The target is a DRBM domain-containing protein from Aspergillus terreus.

Target sequence: MSAPSSSLSDYWQRELQAHCQKIGLPAPVFHIISDRRGGRTAWSSFVELKVANVSSPYWFDGEYTNNAKEAAAEAALKWLQNPSMTPTFYTGPGAPPTNNMYARNLRR

Starting minibinder: GPNPGRRYLFTGSISGPAPKTPEGREETILRYDEILWERAEKLAKRLRKKYDILSMNVVIRPEEKRIGATYVILVEEKPQ

In silico complex, binder last:
Amino acid sequence: MSAPSSSLSDYWQRELQAHCQKIGLPAPVFHIISDRRGGRTAWSSFVELKVANVSSPYWFDGEYTNNAKEAAAEAALKWLQNPSMTPTFYTGPGAPPTNNMYARNLRR
Amino acid sequence: GPNPGRRYLFTGSISGPAPKTPEGREETILRYDEILWERAEKLAKRLRKKYDILSMNVVIRPEEKRIGATYVILVEEKPQ
Repeated sequence: MSAPSSSLSDYWQRELQAHCQKIGLPAPVFHIISDRRGGRTAWSSFVELKVANVSSPYWFDGEYTNNAKEAAAEAALKWLQNPSMTPTFYTGPGAPPTNNMYARNLRR
Repeated sequence: GPNPGRRYLFTGSISGPAPKTPEGREETILRYDEILWERAEKLAKRLRKKYDILSMNVVIRPEEKRIGATYVILVEEKPQ
């Protein structure tokens, strides 16, 4: 058995998928983004929804691609459930980040 | 100074079948990332002769049956 039937490591991804199904949106599609500086790779994600593309608020070091997807899923679900809470939207390559997220998760 | 330099995007891509296991999919994501950064850095070395590099990223789209990845280099013409 290579994958559990239930996993807390993908909690927000599963919750977002269930919510999209409940309200009639297509399944969310996750994209992984990497950035390299000084030989280190930082990872982030955005989730593609029919209504918008929502970015993770954080960049993660190392093997954290799932953490990036979880952060994007959490931001997306919270926004769908409370539209007054504006997340960071992904608007394409080359756009600067709208928040300073590196200080919170990538500094070690 | 006079006009700001023009900006261009330079891209390159790779895609292939998606492994069925989560472990295989993650390995493929990491492998494509490494390949594309190597290619992007080679191109960036040449581009720096004429441009300033404003940003450089790899974006990976893991779909059910395929994983695609693209490097993106945003550049700006150097001032005169």

Every structure and every effect on binding described here is predicted by computation, not measured.

The first round makes two substitutions in the binder's second strand, V58A and R61M. Val58 forms a backbone hydrogen bond with the target's Ser34, while Arg61 lies against the target's Val29 and His31 and makes a salt bridge to its Glu48. The variant ranks far lower than the starting design. Ala58 keeps the backbone bond and Met61 the packing, but methionine has no charge to offer Glu48. That loss is a plausible cause, although the smaller side chain at 58 may also matter.

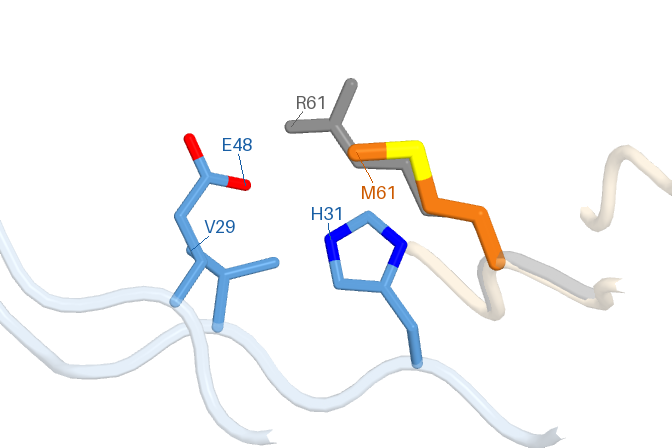
R61M near the target's Val29, His31 and Glu48, with the old binder laid onto the new pose (old side chain gray, new one orange, target residues blue). Each close-up shows one of several predicted models, with close polar atoms joined by dashes; the text goes by what most predictions agree on, which may be fewer bonds.

M56H and I60N alter the same strand. Met56 only grazes the target's Asp35, and Ile60 pairs through its backbone with the target's Ile32. This design also falls far below the incumbent, still the starting sequence. His56 remains marginal, and Asn60 adds contacts with the target's His31 and Ile32, but the pose shifts. Asparagine is a poorer strand former than isoleucine and may unsettle the pairing.

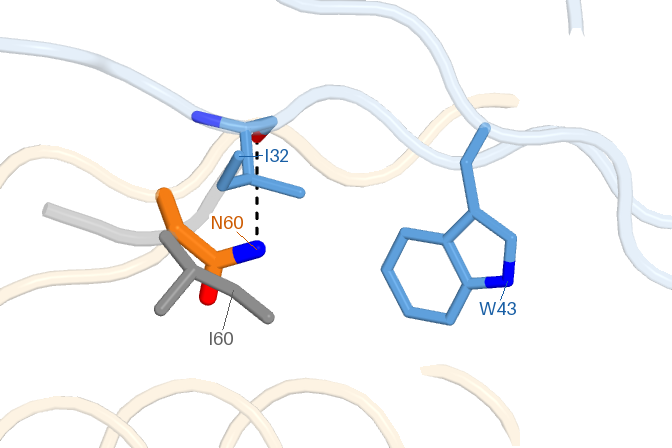
I60N beside the target's Ile32 and Trp43.

E34R replaces a glutamate in the binder's helix that pairs with the target's Arg36, while I60V shortens the strand residue opposite the target's Ile32. The result ranks lower. Val60 preserves the backbone bond, but Arg34 finds no steady partner, and the binder's Asp33 loses its own salt bridge to Arg36. A positive charge probably sits badly beside that arginine.

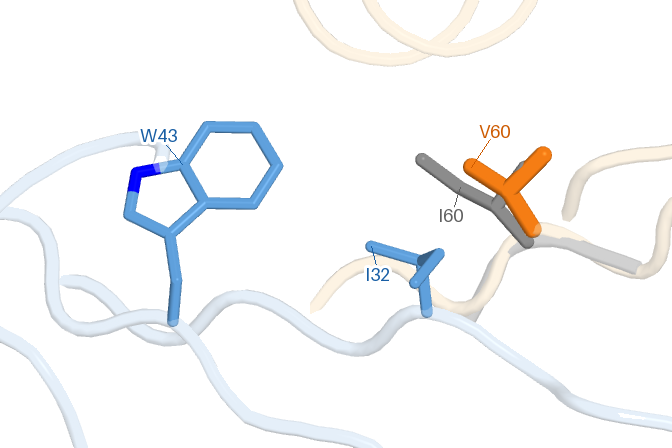
I60V with the target's Ile32 and Trp43.

The next round combines E26A and N57D. In the helix, Glu26 rests on the target's Thr65 and hydrogen-bonds to it; in the strand, Asn57 touches the target's Ile33 and bonds to the backbone of its Ser34. The ranking drops steeply. Ala26 makes no lasting contact, and Asp57 loses the hydrogen bond while bringing a negative charge close to the target's Asp35. Either change could be costly.

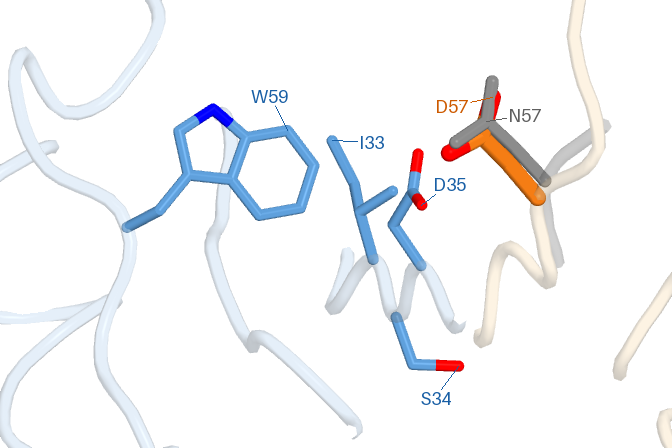
N57D among the target's Ile33, Ser34, Asp35 and Trp59.

E34W and W37K both fall in the helix, where Glu34 pairs with the target's Arg36 and Trp37 covers the target's Asp35 and Arg36 while hydrogen-bonding to Ser34. The variant ranks much lower. No reliable pose emerges, so its contacts cannot be read. Removing both an acid and an aromatic ring near Arg36, and adding a lysine, plausibly spoils this patch.

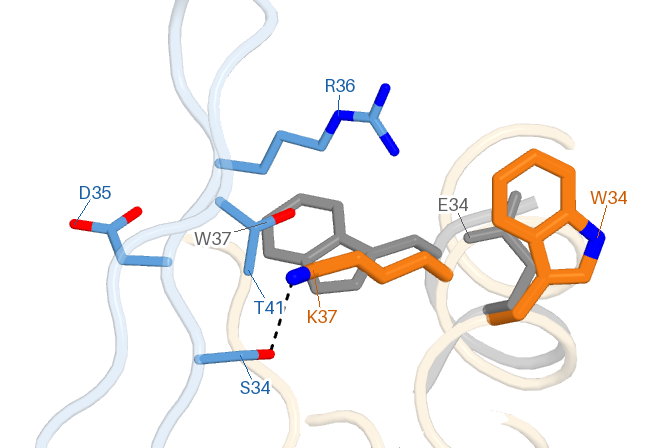
W37K and E34W with the target's Ser34, Asp35, Arg36 and Thr41.

S55T changes a second-strand serine that just brushes the target's Gly94, and K78R changes a loop lysine with no steady target contact. The pair ranks higher and becomes the incumbent, so later rounds carry both. Thr55 packs against the target's Pro96, while Arg78 has no regular partner. Threonine's extra methyl group and preference for strands offer a likely explanation, though the substitutions are not tested separately.

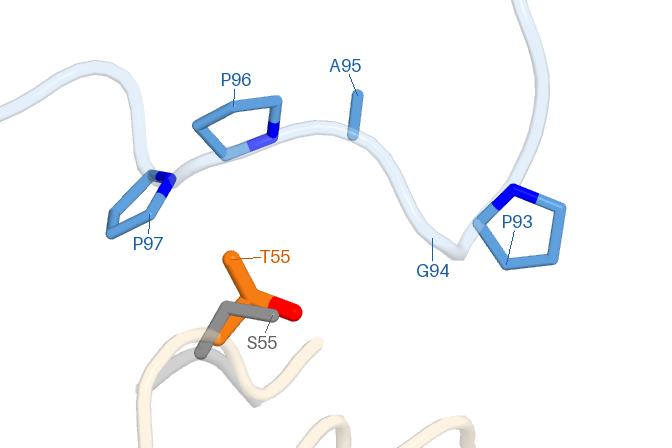
S55T alongside the target's Pro93, Gly94, Ala95, Pro96 and Pro97.

E34K and I60E revisit the binder's salt bridge to the target's Arg36 and its backbone pairing with the target's Ile32. This combination ranks far below the new incumbent. Lys34 makes no steady contact. Glu60 keeps the backbone bond and packs on Ile32, and the binder's Arg61 engages the target's Glu48 in this model. Those contacts apparently cannot offset reversing the charge at 34 and putting an acid in hydrophobic surroundings.

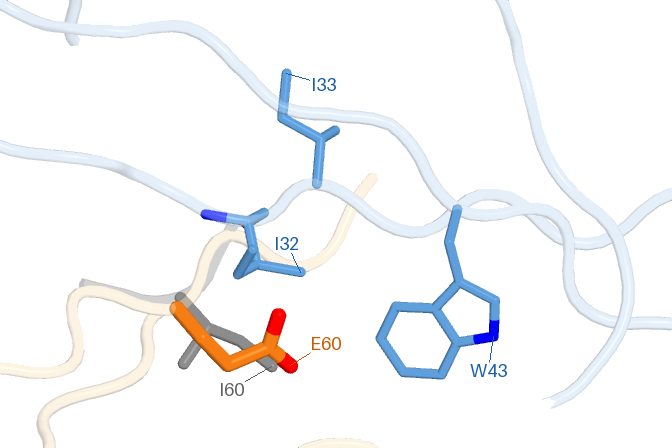
I60E near the target's Ile32, Ile33 and Trp43.

I29N and L54A act on residues with little direct role: Ile29 in the helix skims the target's Ile32, and Leu54 in the second strand has no stable target contact. The design ranks much lower. Neither new residue holds the target, and the binder adopts a different pose. Direct contacts do not explain this; the original hydrophobic side chains may support the binder's own fold.

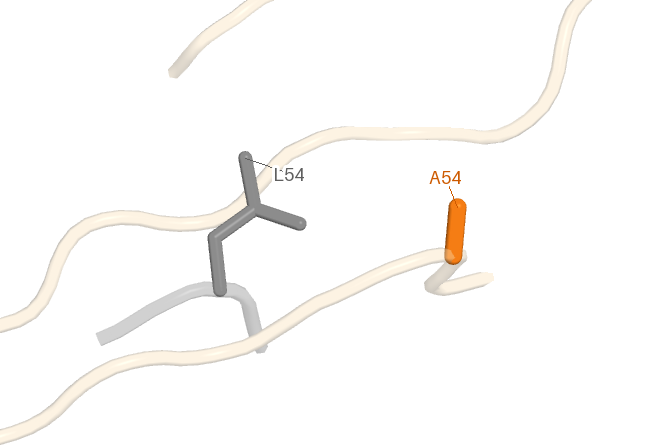
L54A, with the old binder laid onto the new pose and no target residue close enough to draw.

L54Q changes that same leucine, now with N57G, which removes the side chain that meets the target's Ile33 and the backbone of Ser34. The variant ranks lower. Gln54 stays out of the interface, and Gly57 retains only a faint touch on Ser34. The lost packing and hydrogen bond, along with glycine's flexibility in a strand, may be responsible.

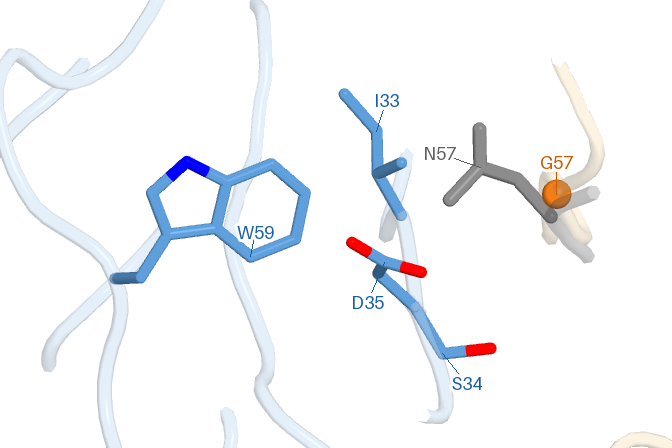
N57G with the target's Ile33, Ser34, Asp35 and Trp59.

D33E lengthens a helix residue that hydrogen-bonds to the target's Ser34, pairs with its Arg36 and leans on its Trp43. It comes with P62H, at a strand position that rests on the target's Ile32. Together they rank lower. Glu33 retains the aspartate's partners, His62 reaches the target's Lys69 as well as Ile32, and the binder's Arg61 pairs with the target's Glu48. However, the binder's Asn57 loses its bond to Ser34, which hints that the longer acid disturbs a close fit.

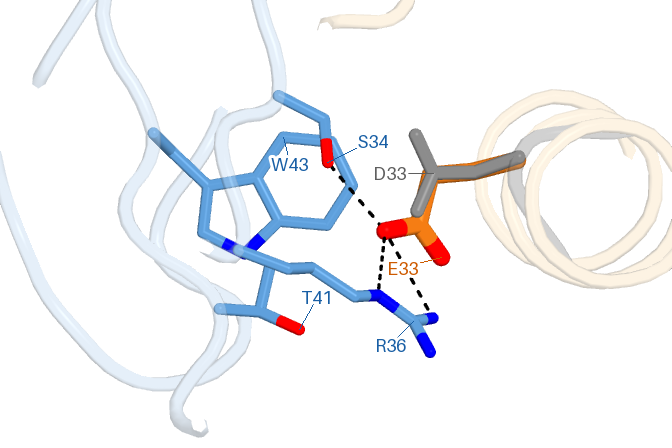
D33E among the target's Ser34, Arg36, Thr41 and Trp43.

Two tyrosines enter with L9Y and W37Y. Leu9, in the first strand, touches the target's Pro93, and Trp37 spans the target's Ser34, Asp35 and Arg36. The outcome is a much lower rank. Tyr9 still meets Pro93, while Tyr37 contacts Ser34 and Arg36 but leaves Asp35 uncovered. The broader tryptophan ring may fit this surface better, though added bulk at 9 could share the blame.

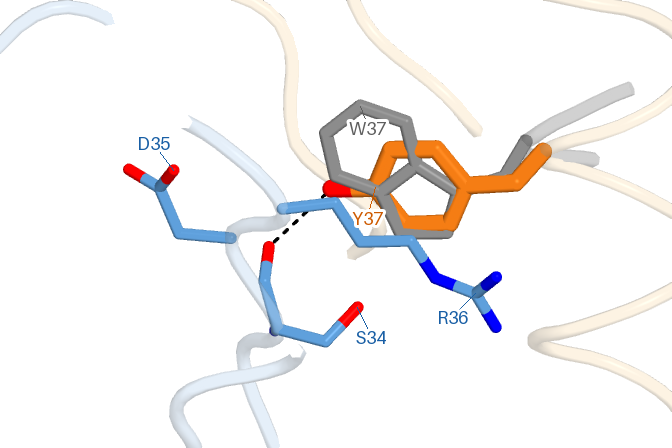
W37Y against the target's Ser34, Asp35 and Arg36.

I29M and E34P change the helix at its light contact with the target's Ile32 and at a salt bridge to the target's Arg36. The design lands far below the incumbent. Met29 remains peripheral and Pro34 hardly reaches Arg36. Along the binder's strand, Pro62 gains contact with the target's Phe30 as Arg61 leaves the target's Val29. Proline removes the charge at 34 and probably distorts the helix too.

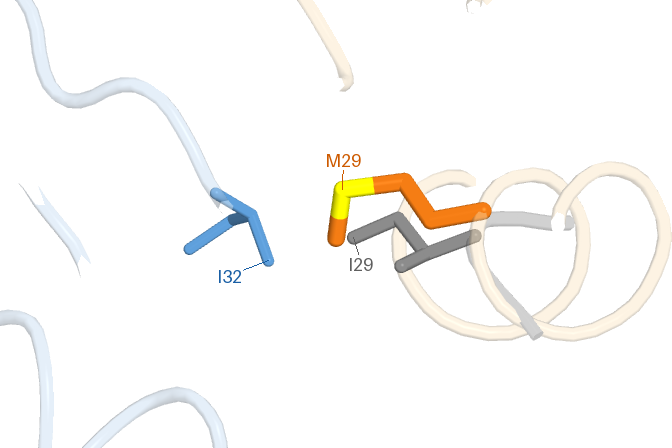
I29M beside the target's Ile32.

L30F enlarges a helix residue that sits on the target's Trp43, and P62E replaces the strand proline lying against the target's Ile32. The variant ranks higher, and both substitutions pass into the incumbent. The binder's Phe30 spreads across the target's Trp43, Glu63 and Thr65. Glu62 forms a backbone hydrogen bond with the target's Phe30 and a salt bridge with its Lys69, and the binder's Arg61 pairs with the target's Glu48. Unlike proline, glutamate has a backbone NH to donate, so the gain may combine longer strand pairing, matched charges and wider aromatic packing.

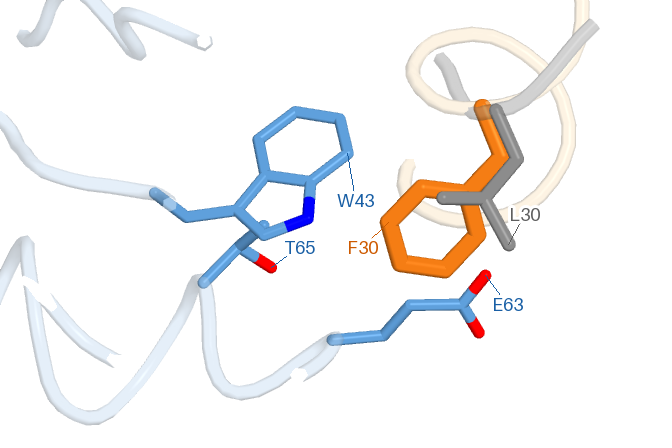
L30F with the target's Trp43, Glu63 and Thr65.

D33P and I60V follow, at the aspartate that engages the target's Ser34, Arg36 and Trp43 and the isoleucine paired with the target's Ile32. The ranking goes down. Val60 keeps its backbone bond, but Pro33 holds only Trp43, and the binder's Glu26 loses its bond to the target's Thr65. New contacts from the binder's Ile29, Trp37 and Thr55 seem insufficient to make up for the missing polar interactions and a proline within the helix.

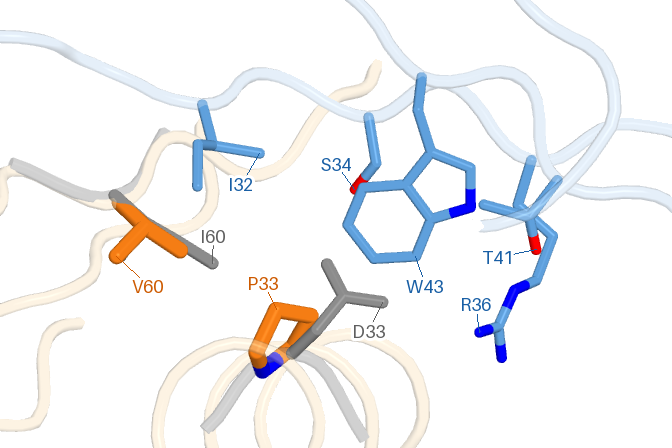
D33P and I60V near the target's Ile32, Ser34, Arg36, Thr41 and Trp43.

R61Q and E62L neutralize neighboring strand residues that form salt bridges with the target's Glu48 and Lys69, respectively. The design ranks below the incumbent. Gln61 still packs on the target's Val29 and His31, while Leu62 keeps the backbone bond and touches the target's Ile32 and Lys69. With both bridges gone and the packing maintained, charge pairing appears to matter at this end of the strand.

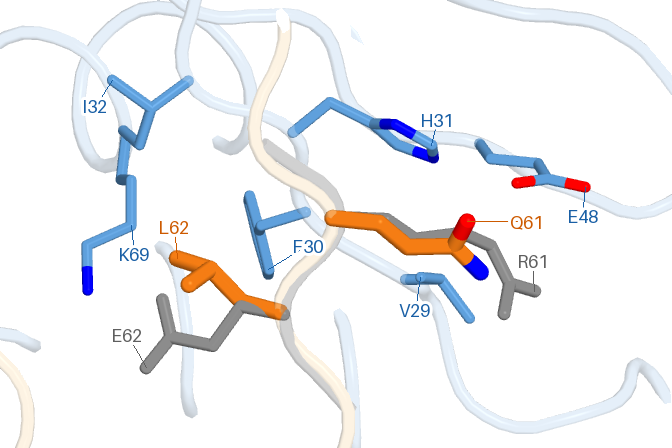
R61Q and E62L with the target's Val29, Phe30, His31, Ile32, Glu48 and Lys69.

N57D again replaces the asparagine that meets the target's Ile33 and Ser34, this time with E63L, at a binder loop residue that grazes the target's Val29. The pair ranks lower. Leu63 packs on Val29 and the binder's Ile29 on the target's Ile32, but Asp57 has no steady contact and the binder's Leu74 leaves the target's Gly94. Like glycine, aspartate lacks a side-chain amide to donate a hydrogen bond, a likely reason neither replaces asparagine well.

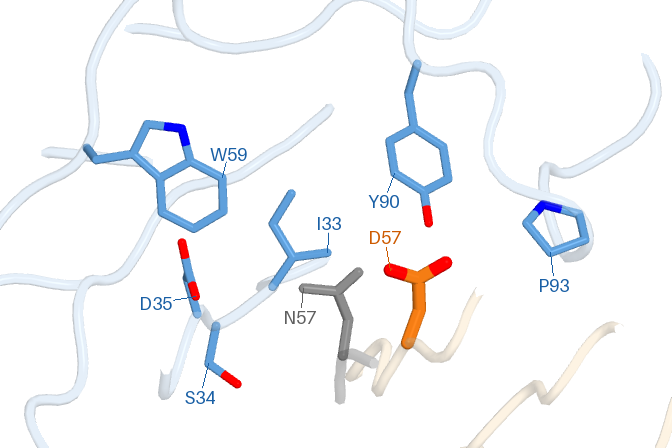
N57D among the target's Ile33, Ser34, Asp35, Trp59, Tyr90 and Pro93.

D33Q removes the charge from the helix residue contacting the target's Ser34, Arg36 and Trp43, while E63D shortens the loop residue near the target's Val29. A much lower rank results. Gln33 hydrogen-bonds to Ser34 and Arg36 without a salt bridge, and Asp63 loses touch with the target. The binder's Ile60 gains packing, but its Phe30, Asn57 and Val59 all lose contacts. As with glutamate, a longer side chain at 33 may push its surroundings out of place.

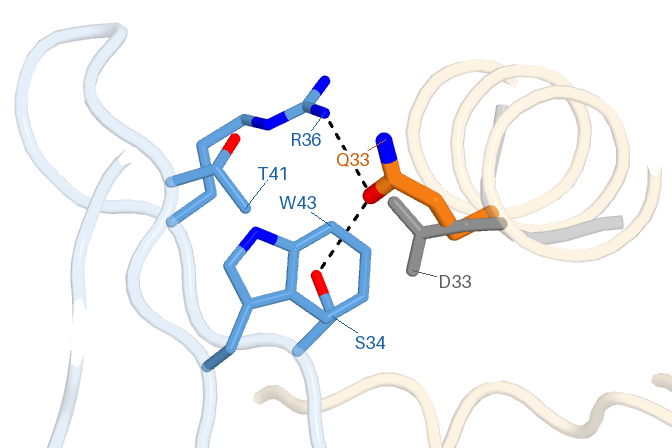
D33Q with the target's Ser34, Arg36, Thr41 and Trp43.

L9V shrinks a residue that now only skims the target's Pro93, and R61L replaces the arginine touching the target's Val29, His31 and Glu48. The variant ranks lower. Val9 packs on Pro93, but Leu61 retains only His31. The binder also loses Glu62's backbone bond and Leu74's contact with the target's Gly94. As with methionine and glutamine at 61, the missing salt bridge is a likely contributor.

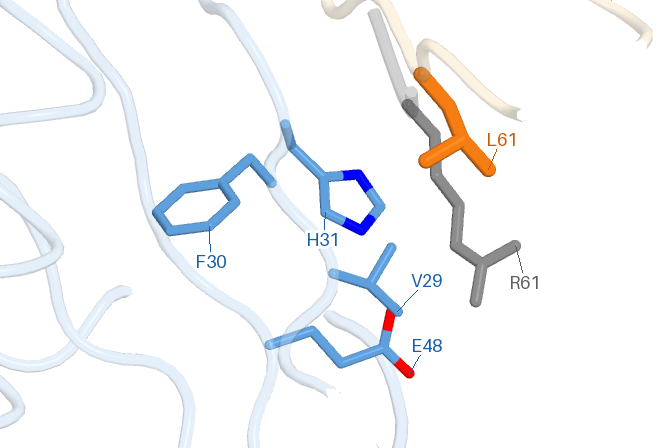
R61L near the target's Val29, Phe30, His31 and Glu48.

V59I enlarges a strand residue resting on the target's Phe46, and E63R reverses the charge of the loop residue near the target's Val29. The design ranks about level with the incumbent, which stays in place. Ile59 adds the target's His31 and Ile33 to its contacts, the binder's Ile29 settles against the target's Ile32, and Arg63 remains marginal. The extra packing brings no evident net benefit.

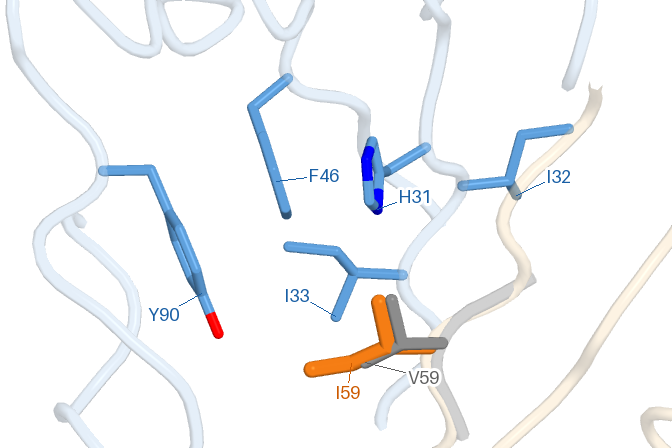
V59I among the target's His31, Ile32, Ile33, Phe46 and Tyr90.

The best design overall carries L30F, S55T, P62E and K78R. It ranks far higher than the start, and its interface is predicted with confidence.

Final sequence: GPNPGRRYLFTGSISGPAPKTPEGREETIFRYDEILWERAEKLAKRLRKKYDILTMNVVIREEEKRIGATYVILVEERPQ

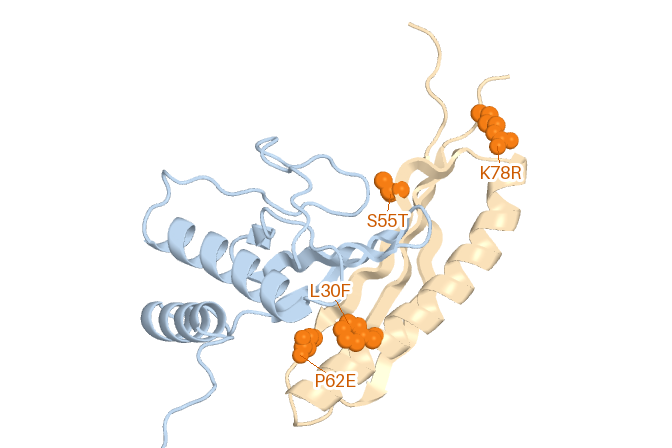
The whole final complex, with the target pale blue, the binder pale orange and the side chains that differ from the start as orange spheres.

The predictions favor a binder strand that pairs with the target's Phe30, Ile32 and Ser34 through the backbones of positions 62, 60 and 58. Along that strand, they favor asparagine at 57, valine or isoleucine at 59 against the target's Phe46, isoleucine at 60, and arginine at 61 and glutamate at 62 opposite the target's Glu48 and Lys69. Thr55, Val72 and Leu74 of the binder suit the target's proline-rich loop.

On the helix, the preferred pattern is a short acid at 33 and another acid at 34 facing the target's Arg36, tryptophan at 37, phenylalanine at 30 over the target's Trp43, and glutamate at 26 beside its Thr65. The predictions disfavor positive charge at 34, an acid at 57, polar residues at 60, prolines in the helix, and replacing the hydrophobic side chains at 29 and 54 with small or polar ones. Because every substitution is tested with a partner, these preferences are inferences, firmest where several rounds agree.